Antibody recognition of a helical face on a thiol-disulfide isomerase

The surface covered by this antibody Fv consists of two helical stretches and a nearby loop on its target, a thiol-disulfide isomerase from the FCB group. One stretch displays aromatic side chains among glutamines, and the other places a leucine beside charged residues.

Target sequence: MVLFFSVSLLGCKSTSDNLSWKENLDEALKTAQLENKTVLVNFTGSDWCIWCKRLNEEVFSKPEFAEYAEKNLVLVKIDFPREKEQTQETKFYNQQLAAQYKIEGYPTIVLLRKDGSQLGVTGYQEGGATSYVQHLQSFK

Starting design: VH: EVQLQQSGAELVKPGASVKISCKASGYDFTDYYMNWVKQSRGKSLEWIGYIRPFPGLANYNQRFKGKATLTVDKSSSTAYIQLNSLTSEDSAVYYCARFDLRELIGMAYWGQGTSVTVSS VL: DIVMTQTTSSLSASLGDRVTISCRASQDIDDYLNWYQQKPDGTVKLLLYYTDRLQSGVPSRFSGSGSGTDYSLTISNLEPEDIATYYCQQLYNLPWTFGGGTKLEIK

Structure prediction before any mutation:
Amino acid sequence: MVLFFSVSLLGCKSTSDNLSWKENLDEALKTAQLENKTVLVNFTGSDWCIWCKRLNEEVFSKPEFAEYAEKNLVLVKIDFPREKEQTQETKFYNQQLAAQYKIEGYPTIVLLRKDGSQLGVTGYQEGGATSYVQHLQSFK
Amino acid sequence: EVQLQQSGAELVKPGASVKISCKASGYDFTDYYMNWVKQSRGKSLEWIGYIRPFPGLANYNQRFKGKATLTVDKSSSTAYIQLNSLTSEDSAVYYCARFDLRELIGMAYWGQGTSVTVSS
Amino acid sequence: DIVMTQTTSSLSASLGDRVTISCRASQDIDDYLNWYQQKPDGTVKLLLYYTDRLQSGVPSRFSGSGSGTDYSLTISNLEPEDIATYYCQQLYNLPWTFGGGTKLEIK
């Protein structure tokens, strides 16, 4: 009982459980400016999009992503569900953001600088969380 | 009370530039988008674009790219449109209108309009 | 671009009449449709949003209906202050576009 501080305990206790996905891009941009971070906008179909689910399972839920995101990113989820209920206000907001960024498929990941300018656009990538973090870092 | 007060009418020569202001009051200027809309005499309304006052980034109708530049001054709660290389086809009334992206309402609050006349 | 068509450019009606102004979109716009009133002095006012939701301060004699590509504005019990031009606007996709307007005159 006294030796529960083992490496396995430390390695399993990640910050991924504490990641906050905002639903308001405008608030995220204010946070990113204050904290000197990049905004990651995830345009997703949470309850139908196979590649969106794989991206979440292989990357966003992993401690390697959580560690990178906590220091470097403000996370925004813009969801387009088919079964889950949304208010008309949320549907409109999400639709207008998709129109603004010309979203044509899911998942689409838009990286924004803290000044709101577009740093890059990407999607699902094979290779897991460590590889995906390196992929995100390749946008200058 | 939400108010949008636009600058006065402009009479300008072809090839010149003009800058129209829209001063906002009665709300937090950085929380809402400001739209600009053109109406040529006897014609319908055309959406020019909008600007997020924070961080100051605009999105344009492609028809107006290169013609119009949208900016803001957050300290004075004022939005601007600059029109360049004016021709007679730019003669119109220009409106600012507040947009609430987080609600379905759209353009609920409009400025009074600014007439621009481009005379040869 | 989504084209918004108001085929009636002008109409004339009597006080107390019920009038209907039509607006057609070139594609399904999923009820993201607003109506505006422009008075002769150029003042623009939102009347209805999201097809049938009445803006605050707008009289209940204004109503909206429609779906898909076909929408309408109805004014019941026409009053003198209703002399204006009426525009529809879609907010489904950028660029947002307006109809050509319908000018209402009272006999």

Antibody residues are marked HC for heavy chain or LC for light chain, and unmarked residues belong to the target. Numbering is sequential along each chain. Initially, the third HC loop and the LC loops cover the helix from Gln88 to Gln100, while the first two HC loops reach Asp26 to Gln33 and the loop at Asp115. All structures and outcomes here come from computation, and none has been confirmed by experiment.

Trial 1 changes HC proline 55 to threonine and LC tryptophan 96 to tyrosine. The proline rests against Leu29 and Asp115, and the tryptophan both touches and hydrogen-bonds to Gln96. The pair is predicted to bind better than the start and becomes the running best. HC Thr55 lies against Asp115 and Gly116, while LC Tyr96 preserves the interactions with Gln96. Threonine may suit the target loop better, but the two effects cannot be separated.

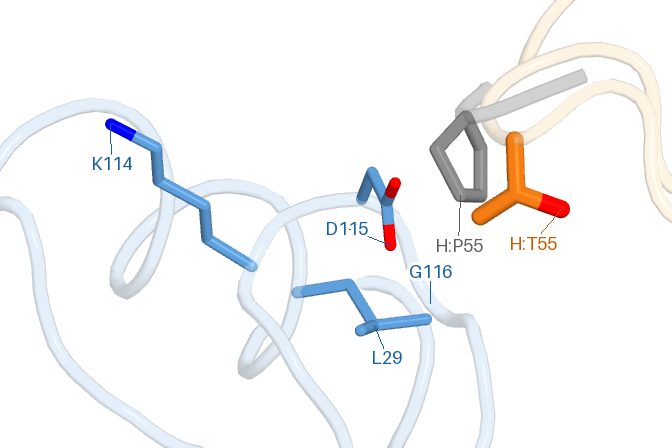
HC proline 55 to threonine near Leu29, Asp115 and Gly116, with the old side chain gray, the new one orange and target residues blue. Each close-up shows one of several predicted models, with close polar atoms joined by dashes; the text goes by what most predictions agree on, which may be fewer bonds.

Trial 2 mutates LC tyrosine 32 to glutamine, replacing a ring that lies on Phe92 and hydrogen-bonds to Gln88. The variant ranks far lower and is dropped. Glutamine still touches Phe92 and bonds to Gln95; elsewhere, LC Arg53 gains a hydrogen bond to Gln88 and HC Arg52 loses one to Gln100. New polar contacts apparently cannot replace an aromatic face against Phe92.

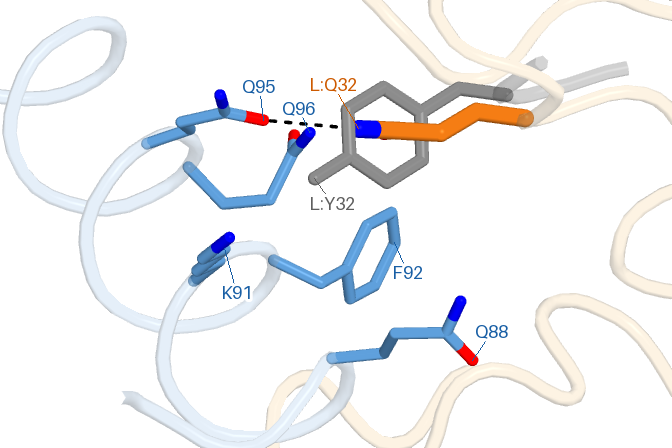
LC tyrosine 32 to glutamine, with Gln88, Phe92 and Gln95.

Trial 3 changes HC leucine 104 to threonine, where the leucine nestles among Gln88, Glu89 and Phe92. Predicted binding is much worse, so leucine stays. Threonine makes no lasting contact, probably because it is too short and polar to cover this patch.

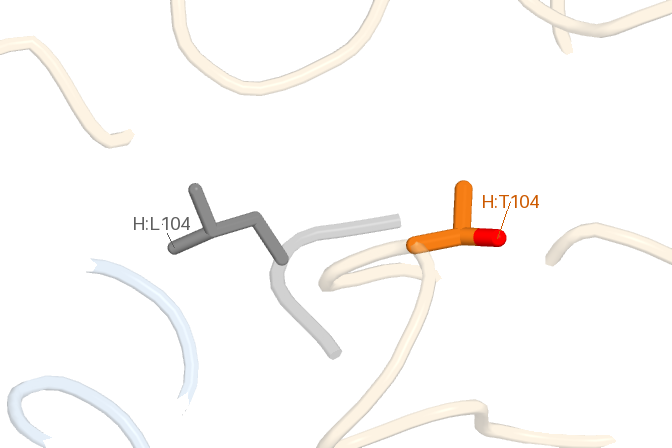
HC leucine 104 to threonine, with the old binder superimposed on the new pose.

In trial 4, HC arginine 52 to lysine alters a residue that forms a salt bridge with Asp26, touches Leu29 and hydrogen-bonds to Gln100. The ranking hardly moves, and arginine is retained. Lysine keeps only the Gln100 bond, while HC Tyr33 loses its own bond to that residue. The salt bridge seems to contribute little net benefit.

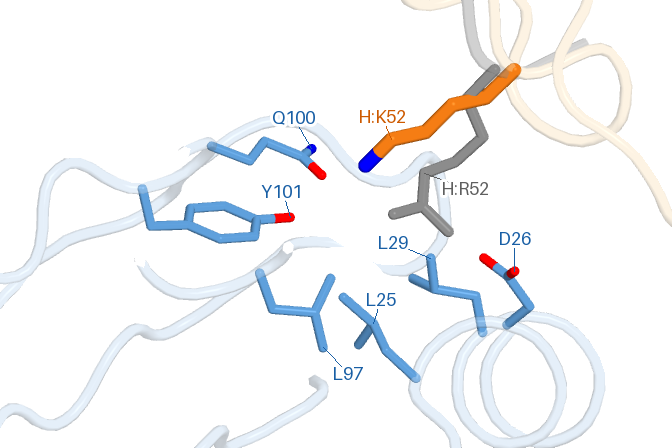
HC arginine 52 to lysine, with Asp26, Leu29 and Gln100.

Trial 5 takes HC tyrosine 50 to glutamate. In the running best, this tyrosine only grazes Gln100. The mutant underperforms badly in silico and is set aside. Glutamate has no steady target contact, although HC Asp28 gains a salt bridge with Lys30. The contacts do not explain so large a loss; the ring may support neighboring side chains, or a charge may be poorly tolerated here.

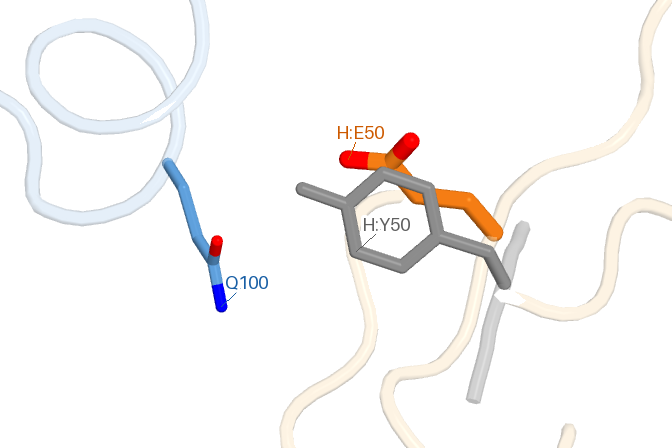
HC tyrosine 50 to glutamate, beside Gln100.

Trial 6 mutates LC tyrosine 32 to tryptophan, again replacing the ring that meets Phe92 and bonds to Gln88. This design ranks higher and becomes the running best. The indole gives up the hydrogen bond but spreads across Lys91, Phe92 and Gln95, suggesting that broad coverage of the helix can make up for that bond.

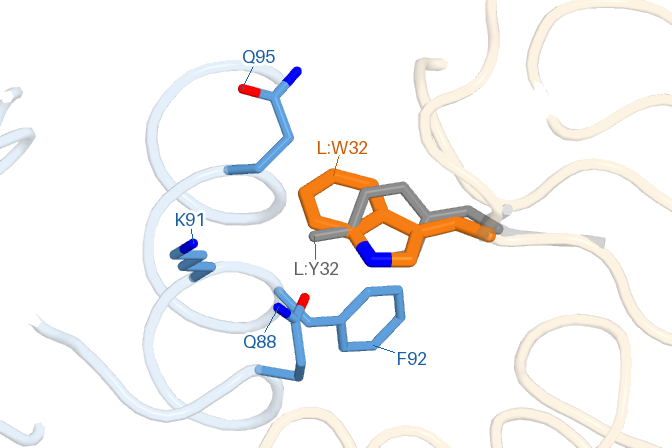
LC tyrosine 32 to tryptophan, with Gln88, Lys91, Phe92 and Gln95.

Trial 7 changes HC leucine 57 to histidine, at a position resting on Gly116 and Ser117. The variant is predicted to bind worse and is not kept. Histidine touches only Ser117, while HC Thr55 picks up contact with Gly116. An aliphatic side chain may fit against the glycine backbone better than a polar ring does.

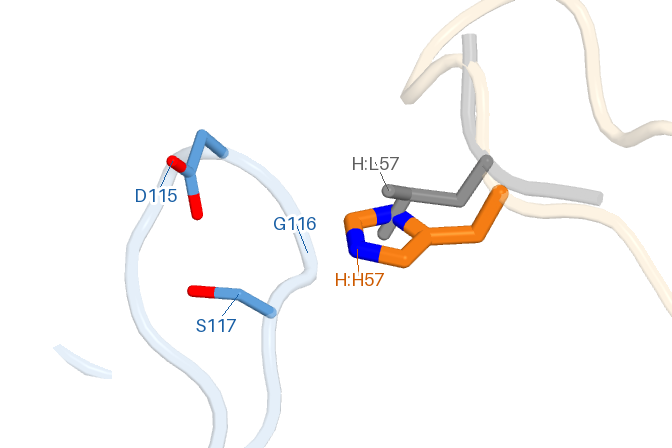
HC leucine 57 to histidine, with Asp115, Gly116 and Ser117.

Trial 8 combines HC threonine 30 to alanine with HC arginine 102 to asparagine. The threonine has no stable target contact, and the arginine leans on Tyr93. The result is about level with the running best, and neither mutation is adopted. HC Ala30 remains unengaged, while HC Asn102 keeps the Tyr93 contact and adds a hydrogen bond to Asn24. Such a bond may merely replace one made with water.

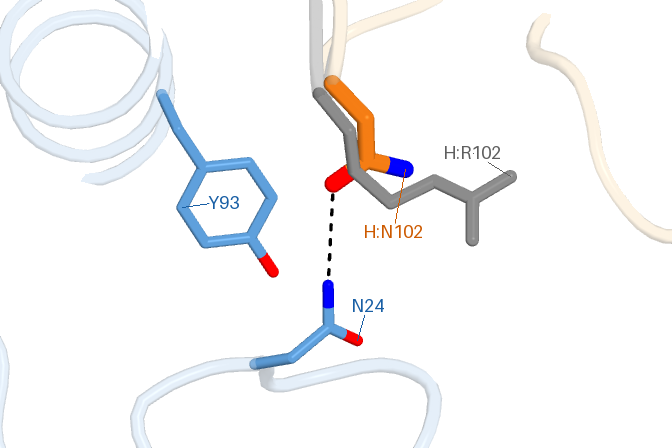
HC arginine 102 to asparagine, with Asn24 and Tyr93.

In trial 9, HC phenylalanine 99 to tyrosine adds a hydroxyl to a ring that sits against Phe92. The design ranks lower, so phenylalanine remains. Tyrosine retains that contact and also hydrogen-bonds to Gln96. Burying the hydroxyl plausibly costs more than the new bond repays.

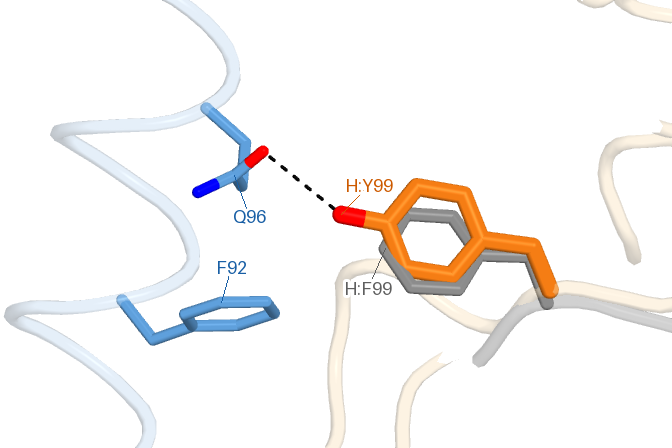
HC phenylalanine 99 to tyrosine, with Phe92 and Gln96.

Trial 10 pairs HC arginine 52 to asparagine with LC tryptophan 32 to tyrosine. The arginine engages Asp26, Leu29 and Gln100, and the tryptophan covers Lys91, Phe92 and Gln95. Predicted binding is essentially unchanged, and the running best stands. HC Asn52 just brushes Asp26, and LC Tyr32 touches only Phe92. Arginine again looks dispensable, and tryptophan's advantage may be modest, although the two mutations could offset each other.

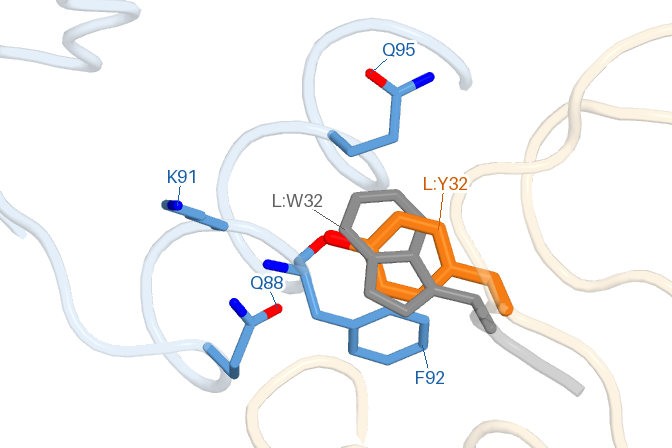
LC tryptophan 32 to tyrosine, with Gln88, Lys91, Phe92 and Gln95.

Trial 11 changes LC tyrosine 50 to leucine. The tyrosine lies along Gln88 and hydrogen-bonds to it. The mutant underperforms in silico and is discarded. Leucine still touches Gln88 but lacks both the hydroxyl and the flat ring, and this trial alone cannot say which matters.

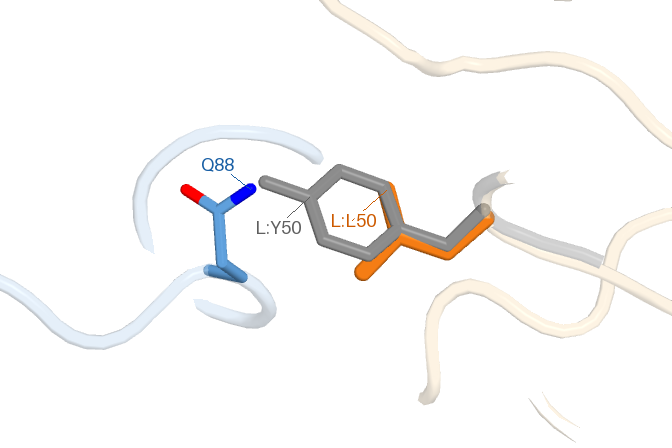
LC tyrosine 50 to leucine, beside Gln88.

Trial 12 mutates HC arginine 52 to phenylalanine, replacing the side chain that reaches Asp26, Leu29 and Gln100. It is predicted to bind better, and the mutation is carried forward. The ring simply rests against Asp26, with no salt bridge or hydrogen bond. Since the lysine and asparagine variants rank level with arginine, the gain may come from a rigid, nonpolar shape that sheds water easily.

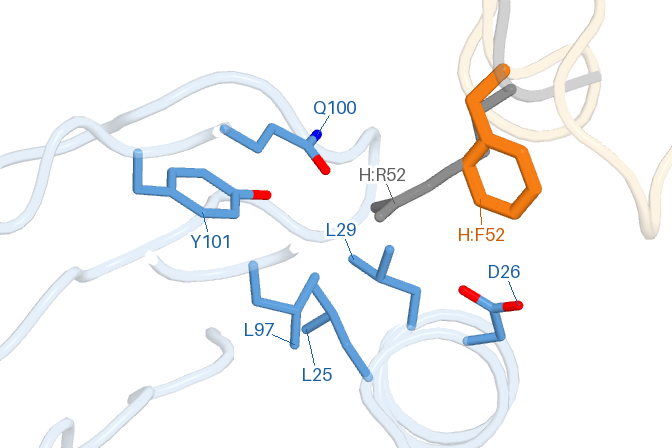
HC arginine 52 to phenylalanine, with Asp26, Leu29, Leu97 and Gln100.

Trial 13 introduces HC tyrosine 33 to leucine, HC phenylalanine 99 to leucine, HC arginine 102 to proline and LC tyrosine 96 to tryptophan. The HC and LC tyrosines hydrogen-bond to Gln100 and Gln96 respectively, the phenylalanine meets Phe92, and the arginine meets Tyr93. The combination ranks far lower and is rejected. Its placement on the target is too uncertain for contacts to be described. Lost rings or a loop distorted by proline could contribute, but no single mutation can be blamed.

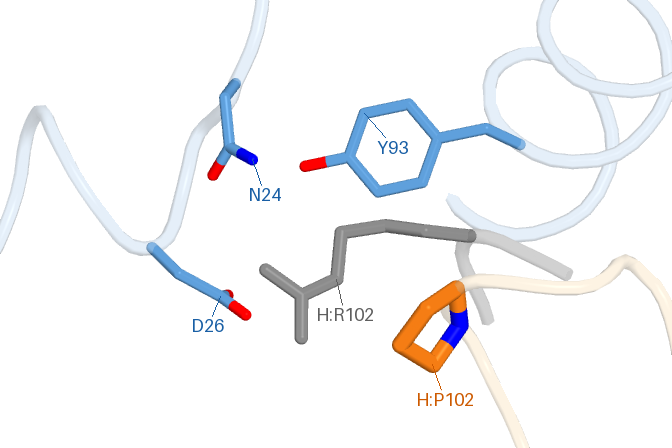
HC arginine 102 to proline near Asn24, Asp26 and Tyr93, with the variant superimposed on the earlier design's pose.

Trial 14 takes HC isoleucine 105 to arginine, at a position with no persistent target contact. The two designs perform about equally in silico, and isoleucine stays. Arginine does not engage the target either, which probably explains the tolerance.

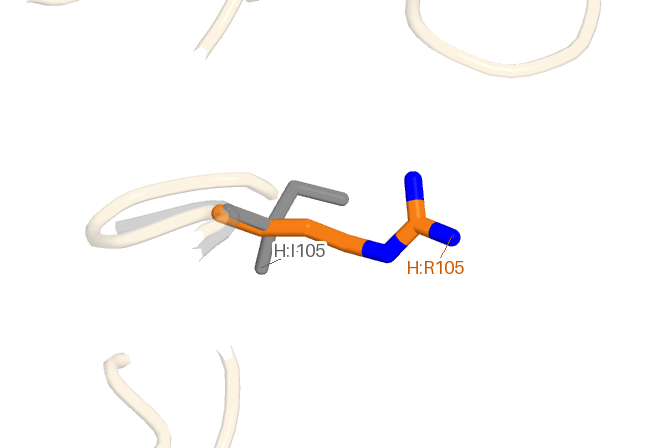
HC isoleucine 105 to arginine, with no target residue near enough to draw.

Trial 15 combines HC tyrosine 50 to leucine, HC phenylalanine 99 to serine, LC tyrosine 50 to aspartate and LC leucine 94 to lysine. In that order, the old residues graze Gln100, contact Phe92, lie against and bond to Gln88, and touch Ala99. The variant is predicted to bind far worse, and none of it is kept. Both new HC residues lack steady contacts, LC Asp50 scarcely reaches Gln88, and LC Lys94 only skims Gln96 and Gln100. HC Tyr33, HC Thr55 and HC Leu57 also lose their contacts with Gln100, Asp115 and Gly116, respectively. Removing so much nonpolar surface appears to loosen the interface broadly.

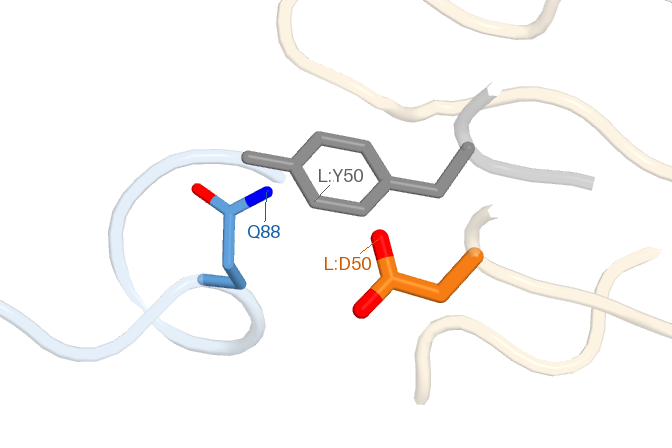
LC tyrosine 50 to aspartate, beside Gln88.

Trial 16 brings together HC leucine 101 to arginine, HC leucine 104 to methionine, HC isoleucine 105 to arginine and LC tyrosine 50 to phenylalanine. Beforehand, HC Leu101 touches Tyr93 and Gln96, HC Leu104 covers Gln88, Glu89 and Phe92, HC Ile105 is unengaged, and LC Tyr50 touches and bonds to Gln88. The set outperforms the running best in silico and replaces it.

HC Arg101 keeps the leucine's contacts and adds a hydrogen bond to Gln100, as HC Tyr33 loses its bond there. HC Met104 covers the same patch as before, HC Arg105 stays unengaged, and HC Phe99 gains contact with Gln96. LC Phe50 lies on Gln88 without a hydrogen bond, hinting that the ring is what leucine lacks in trial 11. The reach of HC Arg101 may help, but the credit belongs to the set.

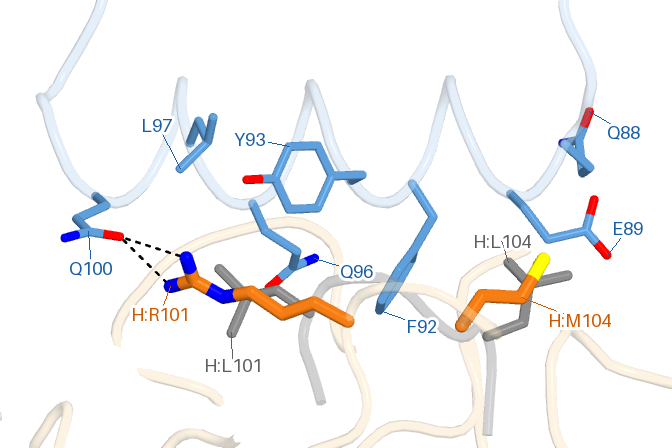
HC leucine 101 to arginine and HC leucine 104 to methionine, with Gln88, Glu89, Phe92, Tyr93, Gln96 and Gln100.

Trial 17 changes LC tryptophan 32 to tyrosine on its own, replacing the indole over Lys91, Phe92 and Gln95. The ranking is about the same, and tryptophan is retained. Tyrosine touches Phe92 and Gln95 and hydrogen-bonds to Gln88 and the Phe92 backbone. Either ring seems to serve here, so the gain in trial 6 may depend on the surrounding residues.

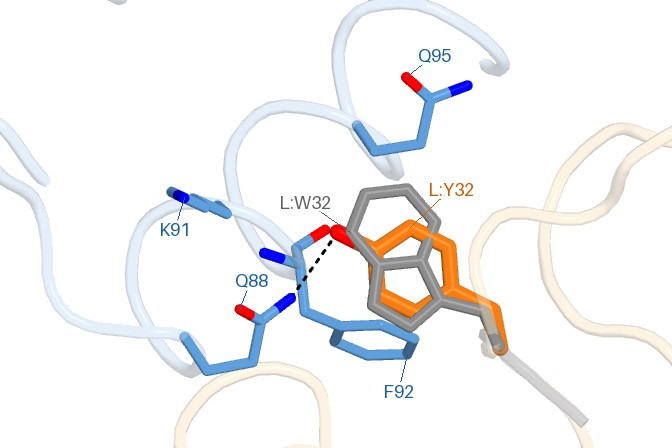
LC tryptophan 32 to tyrosine, alongside Gln88, Lys91, Phe92 and Gln95.

The best design overall is that of trial 16, which ranks far higher than the start and has a confidently predicted interface. It carries HC Phe52, HC Thr55, HC Arg101, HC Met104, HC Arg105, LC Trp32, LC Phe50 and LC Tyr96.

Final design: VH: EVQLQQSGAELVKPGASVKISCKASGYDFTDYYMNWVKQSRGKSLEWIGYIFPFTGLANYNQRFKGKATLTVDKSSSTAYIQLNSLTSEDSAVYYCARFDRREMRGMAYWGQGTSVTVSS VL: DIVMTQTTSSLSASLGDRVTISCRASQDIDDWLNWYQQKPDGTVKLLLYFTDRLQSGVPSRFSGSGSGTDYSLTISNLEPEDIATYYCQQLYNLPYTFGGGTKLEIK

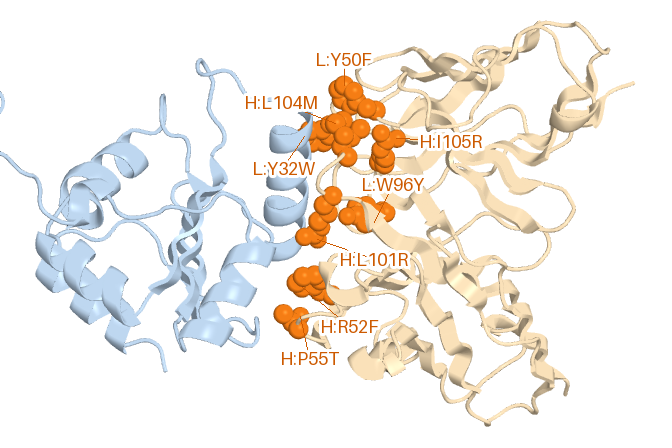
The final complex, with the target pale blue, the binder pale orange and side chains that differ from the start as orange spheres.

The predictions favor, above all, a binder that surrounds Phe92 and its helix with large, mostly nonpolar side chains: tryptophan or tyrosine at LC 32, phenylalanine at HC 99, leucine or methionine at HC 104, and an aromatic ring at LC 50 against Gln88. Toward Asp26 and the target loop, they favor phenylalanine at HC 52 and leucine at HC 57, and tyrosine at HC 50 appears worth keeping despite its slight contact. The best model also sets HC Phe54 against Leu29, Lys30 and Gln33, hydrogen-bonds LC Tyr96 to Gln96 and HC Arg101 to Gln100, and pairs HC Asp31 with Lys30 and LC Arg53 with Glu89, though none of these positions is tested alone.

The predictions disfavor small or polar replacements around Phe92, glutamate at HC 50, and the removal of several interface rings at once. On this surface, an extra hydrogen bond or salt bridge is a less reliable route to better predicted binding than close, well-shaped packing.